# Redesigning a nanobody against a response regulator receiver protein

The target surface in this study, on a response regulator receiver protein from Geobacteraceae, spanned a helix, a neighbouring strand, the loops around them and the end of another helix. It mixed hydrophobic and charged side chains.

Target sequence: MRSLIVDDDDIGRLMLATFLEDFGPCDQAENGQQALDLIDAATAEGNSYNLICLDIVMPVMDGTTTLRGIRERDQKQGGRTKVFMISACSSPEDIQDAFFEGDCDDYVVKPFQREAVSQMLQRHKLI

Starting nanobody: QVQLQESGGGLVQAGGSLRLSCAASGTSIIDFTVGWYRQAPGKERELVAGIFSDGATAYADSVKSRFTISRDNAKNTVYLQMNSLKPEDTAVYYCAAVNLAGDRRLYWGQGTQVTVSS

The two are predicted to dock like this:
């Protein structure tokens, strides 16, 4: 598994990276533009990310815009990258989106717990 | 075949409590994101509470602190504990579920009527 974490929160990003590194290489980005640049570079190397964890609210380029960029790349390549949205606090909007707005593949809710992350990776057959 | 069956609705006085159940059959609900929706006559269906597969919960502002969603995986059931009920809570309550790691099909129960009298 090769993963990318996109989150402007340094502490949360490093914590989640520590968990994901148990399962393979994990790159980090602080905003959506850095993320899309890394995604393009990984694709050009022939080693695309299997999982992207993507914060909803970020400076420069937010999570919604970044997800659209990821899906455009997926459509061009004929695939679907696993994207988990990072939620700082479960809101009714996040649940509503899970039922109806199906653009992302799942949600990872702060604070991160190693066992919960591991179980989510297993449910999505990433490990 | 996944089926959801709600129960626990009924008539209750304002200030009272009810506990709704959403029992699943045909699959384990453990990996599902589950929500309770409600619909009053002439109004749109609205989400009141939800629980993600990892156990994180969310609530609509109108029910926050009064309603609690919970999951019992051994009974394959999701509950909605409704306290301090108000006449405004009168509606048909629906359970909804989706497995985001699976086929992502949205399943609905048939609904259970809750009537809160003043």
């Amino acid at each position: 598994m090769r993963s990318l974490i996109v989150d402007d929160d340094d502490i949360g990003r490093l914590m989640l990276a520590t968990f994901l590194e148990d399962f393979g290489p994990c790159d980090q980005a602080e905003n959506g533009q850095q993320a899309l640049d890394l995604i393009d570079a990984a694709t050009a190397e022939g080693n695309s990310y299997n999982l992207i964890c993507l914060d909803i609210v970020m400076p420069v380029m937010d999570g919604t815009t970044t997800l659209r960029g990821i899906r455009e790349r997926d459509q061009k390549q004929g695939g679907r990258t696993k994207v988990f949205m990072i939620s700082a606090c479960s809101s009714p909007e996040d649940i509503q989106d899970a039922f109806f707005e199906g653009d992302c593949d799942d949600y990872v809710v702060k604070p991160f717990q190693r066992e919960a992350v591991s179980q989510m990776l297993q449910r999505h057959k990433l490990i | 075949q996944v089926q959801l069956q709600e129960s626990g609705g009924g008539l209750v006085q304002a200030g009272g409590s009810l506990r709704l159940s959403c029992a699943a059959s045909g699959t384990s609900i453990i990996d599902f994101t589950v929500g309770w929706y409600r619909q009053a006559p002439g109004k749109e269906r609205e989400l009141v509470a939800g629980i993600f597969s990892d156990g994180a919960t969310a609530y609509a502002d109108s029910v926050k602190s009064r309603f609690t969603i919970s999951r019992d995986n051994a009974k394959n059931t999701v509950y909605l504990q409704m306290n301090s009920l108000k006449p405004e809570d009168t509606a048909v309550y629906y359970c909804a579920a989706v497995n985001l790691a699976g086929d992502r099909r949205l399943y609905w129960g048939q609904g259970t009527q809750v009537t809160v009298s003043s």

Residues are numbered sequentially along each chain, not by an antibody scheme. All structures and outcomes here came from computation, and none was measured. Each trial altered the best design so far, called the parent sequence. Swapped residues always belong to the nanobody.

## Trial 1: D31E/I51W/L100P

These swaps changed Asp31, Ile51 and Leu100, one in each binding loop (CDR1, CDR2 and CDR3). The starting nanobody had no reliable placement, so their contacts were unknown. The result was a predicted loss, with no dependable structure to explain it.

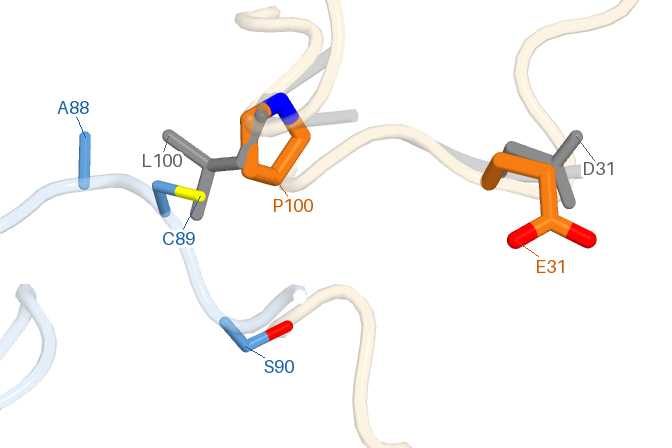
L100P and D31E near target Ala88, Cys89 and Ser90, with the parent overlaid on the variant's pose (old side chains gray, new orange, target blue). In every panel, a dashed line is a polar contact in that particular model; the description keeps to bonds found in a majority of the models.

## Trial 2: G35R/I51H/L100F

Gly35 in CDR1 became arginine, while Ile51 and Leu100 acquired rings. The variant was expected to be a weaker binder, and its position stayed uncertain.

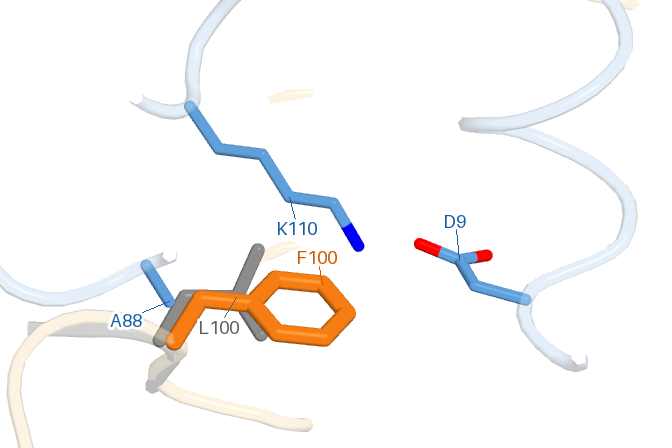
L100F near target Asp9, Ala88 and Lys110, parent overlaid.

## Trial 3: S53Q/L100M

Ser53 in CDR2 and Leu100 received longer, flexible side chains. This design was predicted to bind more weakly, for no identifiable reason.

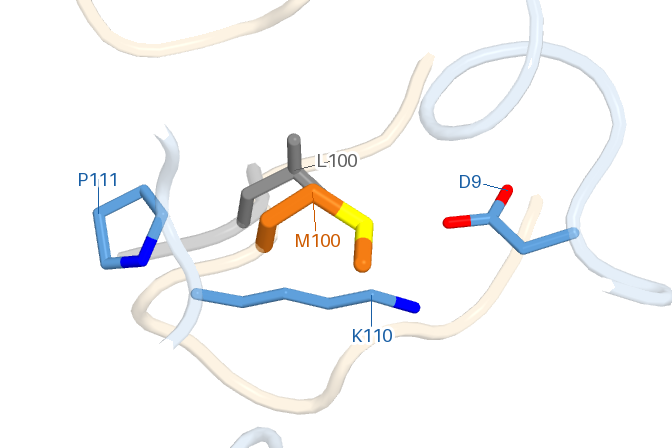
L100M near target Asp9, Lys110 and Pro111, parent overlaid.

## Trial 4: S53N/V98A/L106Q

Ser53 became asparagine, and CDR3 gave up hydrophobic surface at Val98 and Leu106. The combination was predicted to be damaging, and no trustworthy interface emerged.

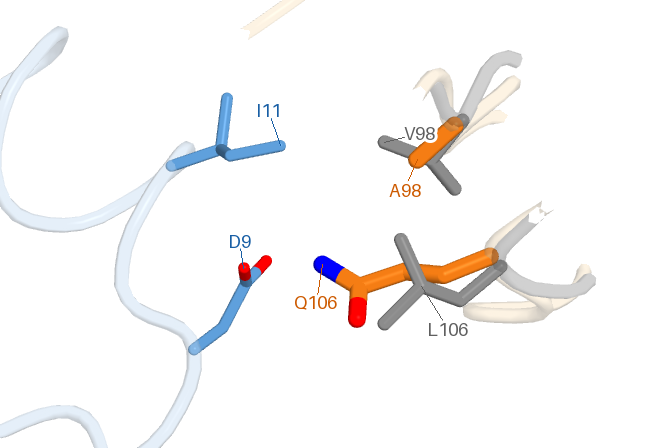
L106Q and V98A near target Asp9 and Ile11, parent overlaid.

## Trial 5: R104L

Leucine replaced the positively charged Arg104 in CDR3. A predicted loss followed, but without a settled placement it could not be traced to any contact.

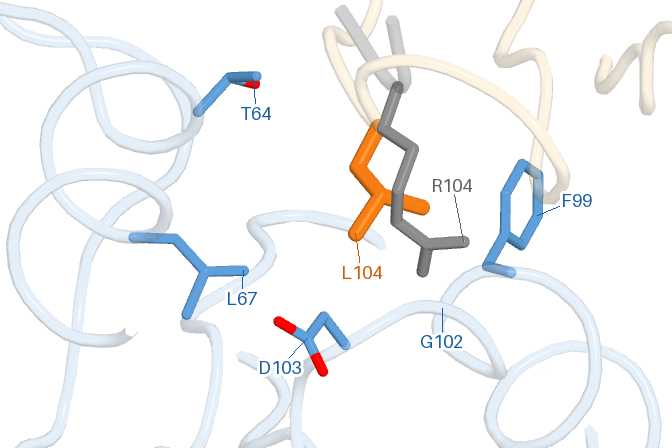
R104L near target Phe99, Gly102 and Asp103, parent overlaid.

## Trial 6: G50H

Gly50 in CDR2 received a histidine side chain. Binding was expected to weaken, and the modelled complex remained too uncertain to interpret.

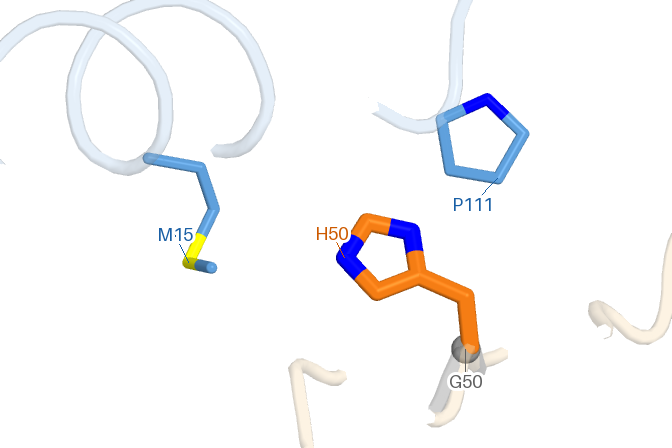
G50H near target Met15 and Pro111, parent overlaid.

## Trial 7: G35N/Y59F

Gly35 became asparagine, and Tyr59 in CDR2 shed its hydroxyl. This brought an unexplained predicted loss, leaving the starting nanobody as the parent sequence.

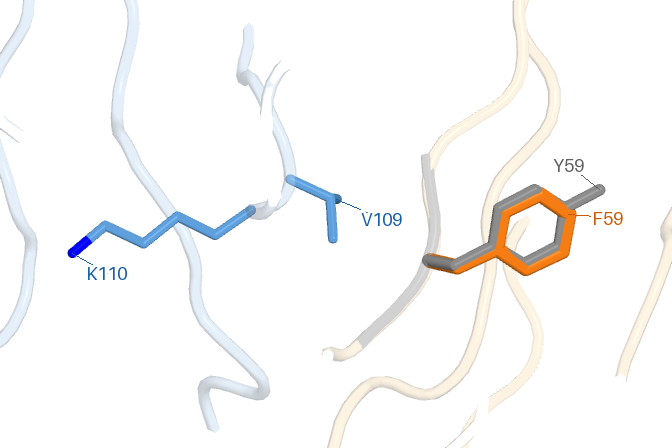
Y59F near target Val109 and Lys110, parent overlaid.

## Trial 8: T33L/I51T/D54S

Thr33 in CDR1 became more hydrophobic, Ile51 became polar, and Asp54 in CDR2 lost its charge. The result was a large predicted gain, and this variant became the parent sequence.

The nanobody now had a well-defined placement. Leu33 lay against Ile95, Ala98 and Phe99 on the target helix, Thr51 only grazed target Ile95, and Ser54 had no consistent partner. Leucine covering a hydrophobic helix face was a plausible cause, although no swap was tested alone.

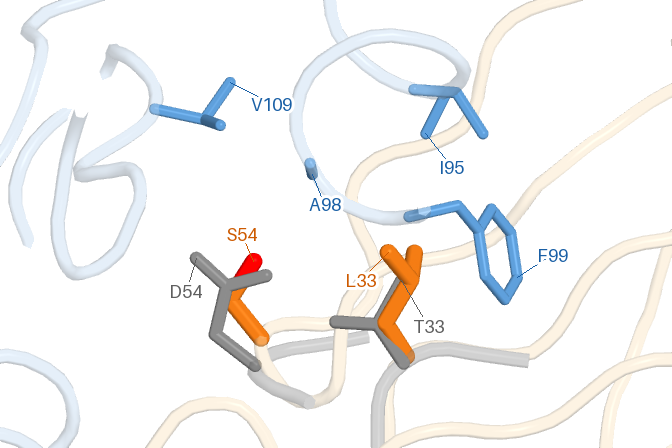
T33L and D54S with target Ile95, Ala98, Phe99 and Val109.

## Trial 9: T57Y/L106F

Aromatic residues replaced Thr57 in CDR2, which brushed target Ser90, and Leu106, which rested on target Phe99 and Phe100. The variant was predicted to bind much more weakly. It could no longer be placed reliably, perhaps because one or both rings crowded the interface.

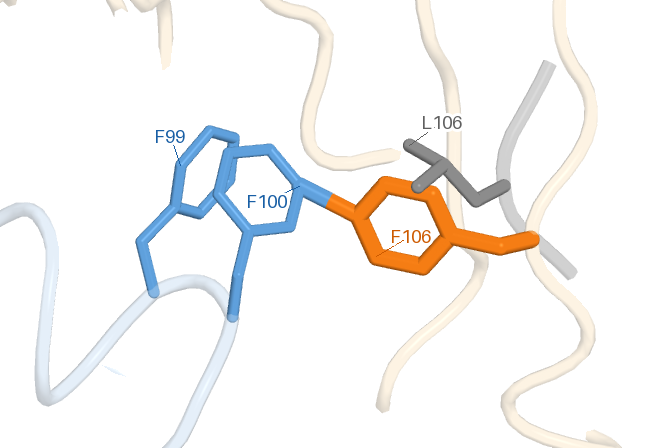
L106F with target Phe99 and Phe100.

## Trial 10: L33V/A58L/V98L

Leu33, on the target helix, was shortened. Leucine replaced both Ala58 in CDR2, which touched target Ser90, Ser91, Pro92 and Ile95, and Val98, which touched target Phe99. A large predicted loss followed, and the placement became uncertain. All three stayed hydrophobic, suggesting that size and shape mattered too.

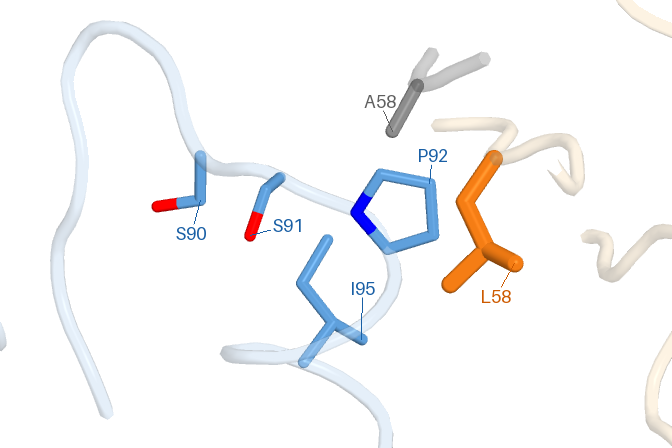
A58L with target Ser90, Ser91, Pro92 and Ile95.

## Trial 11: S54D/L100I

Ser54, which lacked a steady partner, reverted to aspartate. Leu100, against target Ala98 and Asp106, became isoleucine. This was expected to be a far weaker binder, and it had no clear pose. The restored charge may have suited this acidic region poorly, or isoleucine's branching may have disturbed CDR3.

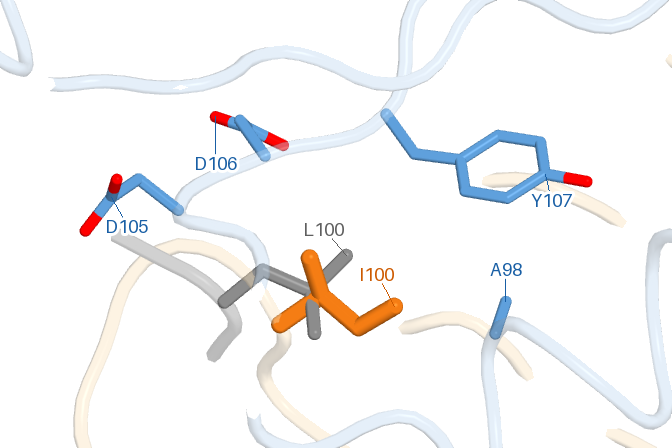
L100I with target Ala98, Asp105, Asp106 and Tyr107.

## Trial 12: F52G

This swap removed the side chain of Phe52 in CDR2, which contacted target Ile95 and Tyr107. It was predicted to be highly damaging and left no reliable interface. The ring probably filled space between the target's helix and strand, and glycine may also have loosened CDR2.

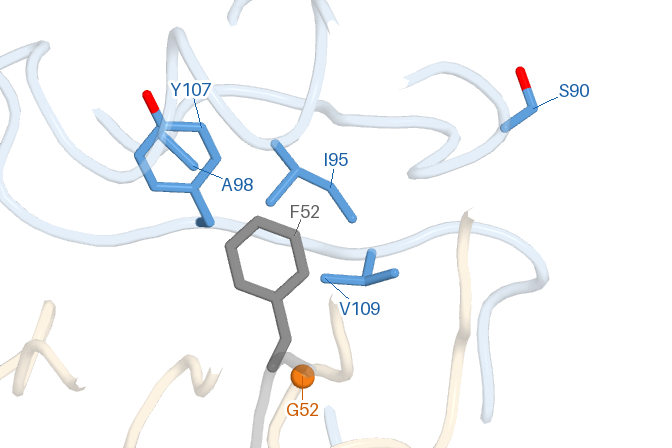
F52G with target Ile95, Ala98, Tyr107 and Val109.

## Trial 13: L33Y/S53W/A58L

Larger residues replaced Leu33 on the target helix, Ala58 beside target Pro92, and Ser53, which hydrogen-bonded to target Arg123. The predicted loss was large, and the pose became doubtful. Crowding or the missing serine hydroxyl could have contributed.

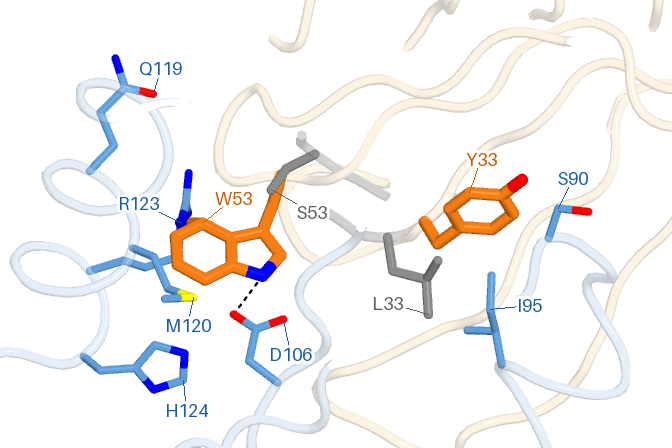
S53W and L33Y with target residues including Ile95, Asp106, Arg123 and His124.

## Trial 14: A58N/L106I

Ala58, where a target loop entered the helix, became asparagine. Leu106, on target Phe99 and Phe100, became isoleucine. The design was predicted to bind more tightly, and both swaps joined the parent sequence.

Asn58 hydrogen-bonded to the backbone of target Cys89 while touching Ser91 and Pro92, and Ile106 kept the phenylalanine contacts. Elsewhere, nanobody Phe52 reached target Cys89 and Val109, nanobody Ala56 met Cys89, and nanobody Leu100 left target Ala98. The amide may have drawn CDR2 toward the target loop, though its contribution was not separated from that of Ile106.

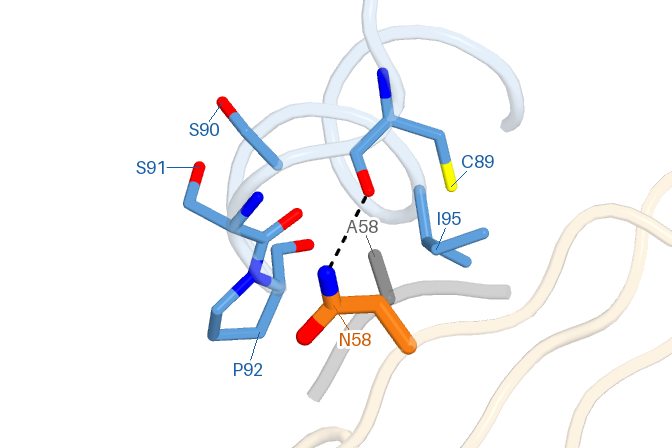
A58N with target Cys89, Ser90, Ser91, Pro92 and Ile95.

## Trial 15: D31R

This swap reversed the charge of Asp31, which formed a salt bridge with target Arg123. Much weaker binding was predicted, with no dependable placement. An attraction had probably turned into repulsion between arginines.

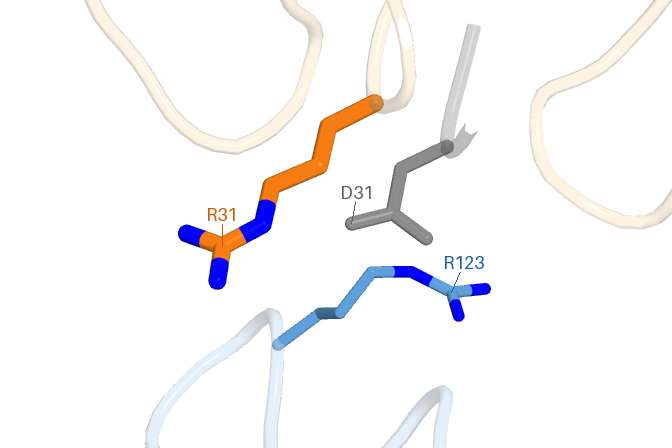
D31R with target Arg123.

## Trial 16: L100R

Leu100, resting against target Asp106, became arginine. The swap was predicted to be advantageous and was carried forward.

Arg100 hydrogen-bonded to the backbone of target Ala98, Glu101, Cys104 and Asp105, and lay along Asp106 and Tyr107. Its guanidinium group likely satisfied carbonyl oxygens exposed at and beyond the helix end, which leucine could not do. Nanobody Arg104 also traded a backbone hydrogen bond to target Glu101 for a salt bridge with Asp105, while approaching the target's like-charged Arg80.

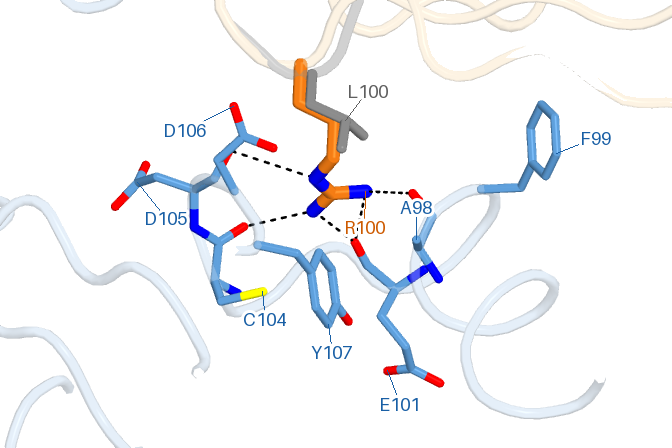
L100R with target Ala98, Glu101, Cys104, Asp105, Asp106 and Tyr107.

## Trial 17: L33P/I106L

Proline replaced Leu33, which touched target Ile95, Ala98 and Phe99, and Ile106, on the target phenylalanines, reverted to leucine. The outcome was a large predicted loss and an unresolved pose. Since Leu106 had fitted an earlier interface, proline was the likelier cause, through reduced packing or a distorted backbone.

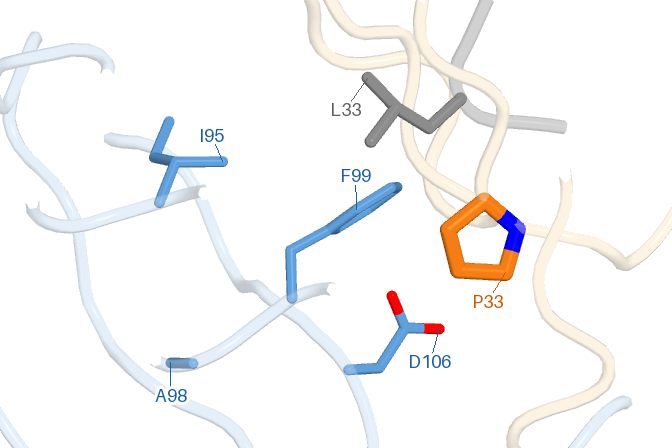
L33P with target Ile95, Ala98, Phe99 and Asp106.

## Trial 18: G50N/F52L/T57I

These swaps all fell in CDR2. Gly50 and Thr57 lightly touched target Ile95 and Cys89, respectively, while Phe52 contacted target Cys89, Ile95, Ala98, Tyr107 and Val109. The variant was expected to be a far weaker binder and lacked a credible placement. Losing the ring may have mattered, as with F52G, but the other swaps could have contributed.

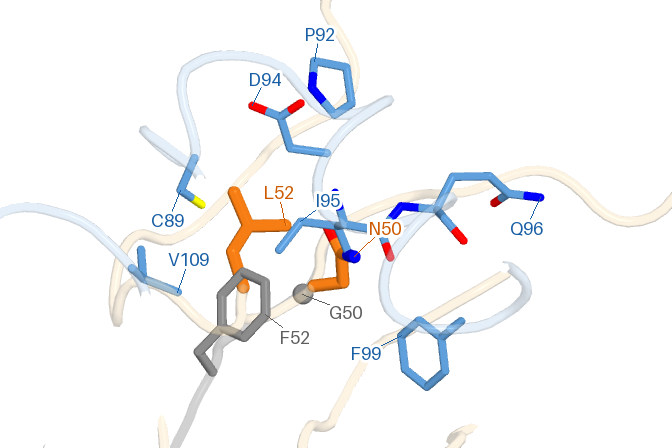
F52L and G50N overlaid on the parent's pose, near target residues including Cys89, Ile95 and Val109.

## The final design

The best design came from trial 16 and carried T33L/I51T/D54S/A58N/L100R/L106I. It was predicted to bind far more tightly than the start, through a confidently modelled interface.

Final nanobody: QVQLQESGGGLVQAGGSLRLSCAASGTSIIDFLVGWYRQAPGKERELVAGTFSSGATNYADSVKSRFTISRDNAKNTVYLQMNSLKPEDTAVYYCAAVNRAGDRRIYWGQGTQVTVSS

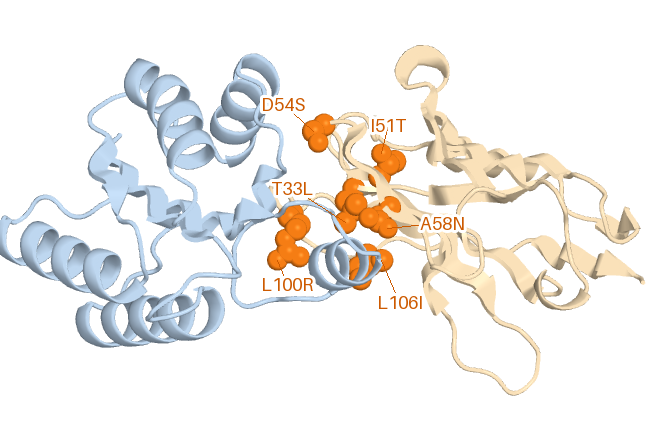
The final complex, with the target pale blue, the nanobody pale orange and side chains that differ from the start as orange spheres.

## What this target wants from a binder

The predictions favored closely fitted hydrophobic cover for target Ile95, Ala98, Phe99 and Phe100. The nanobody supplied it through Leu33, an aromatic Phe52 reaching across to the strand, and aliphatic Ala96, Val98 and Ile106. Framework Tyr37, Leu47 and Trp108 extended this cover but were never varied.

Around that core, the favored designs had matched polar groups: an acid at position 31 for target Arg123, an amide at 58 for the target Cys89 backbone, and arginine at 100 for the backbone around the helix end.

The predictions disfavored arginine at 31 and removal of the ring at 52. Replacing Leu33 with valine, tyrosine or proline, or placing leucine at 58 or phenylalanine at 106, also accompanied large predicted losses, although these swaps were only tested alongside others.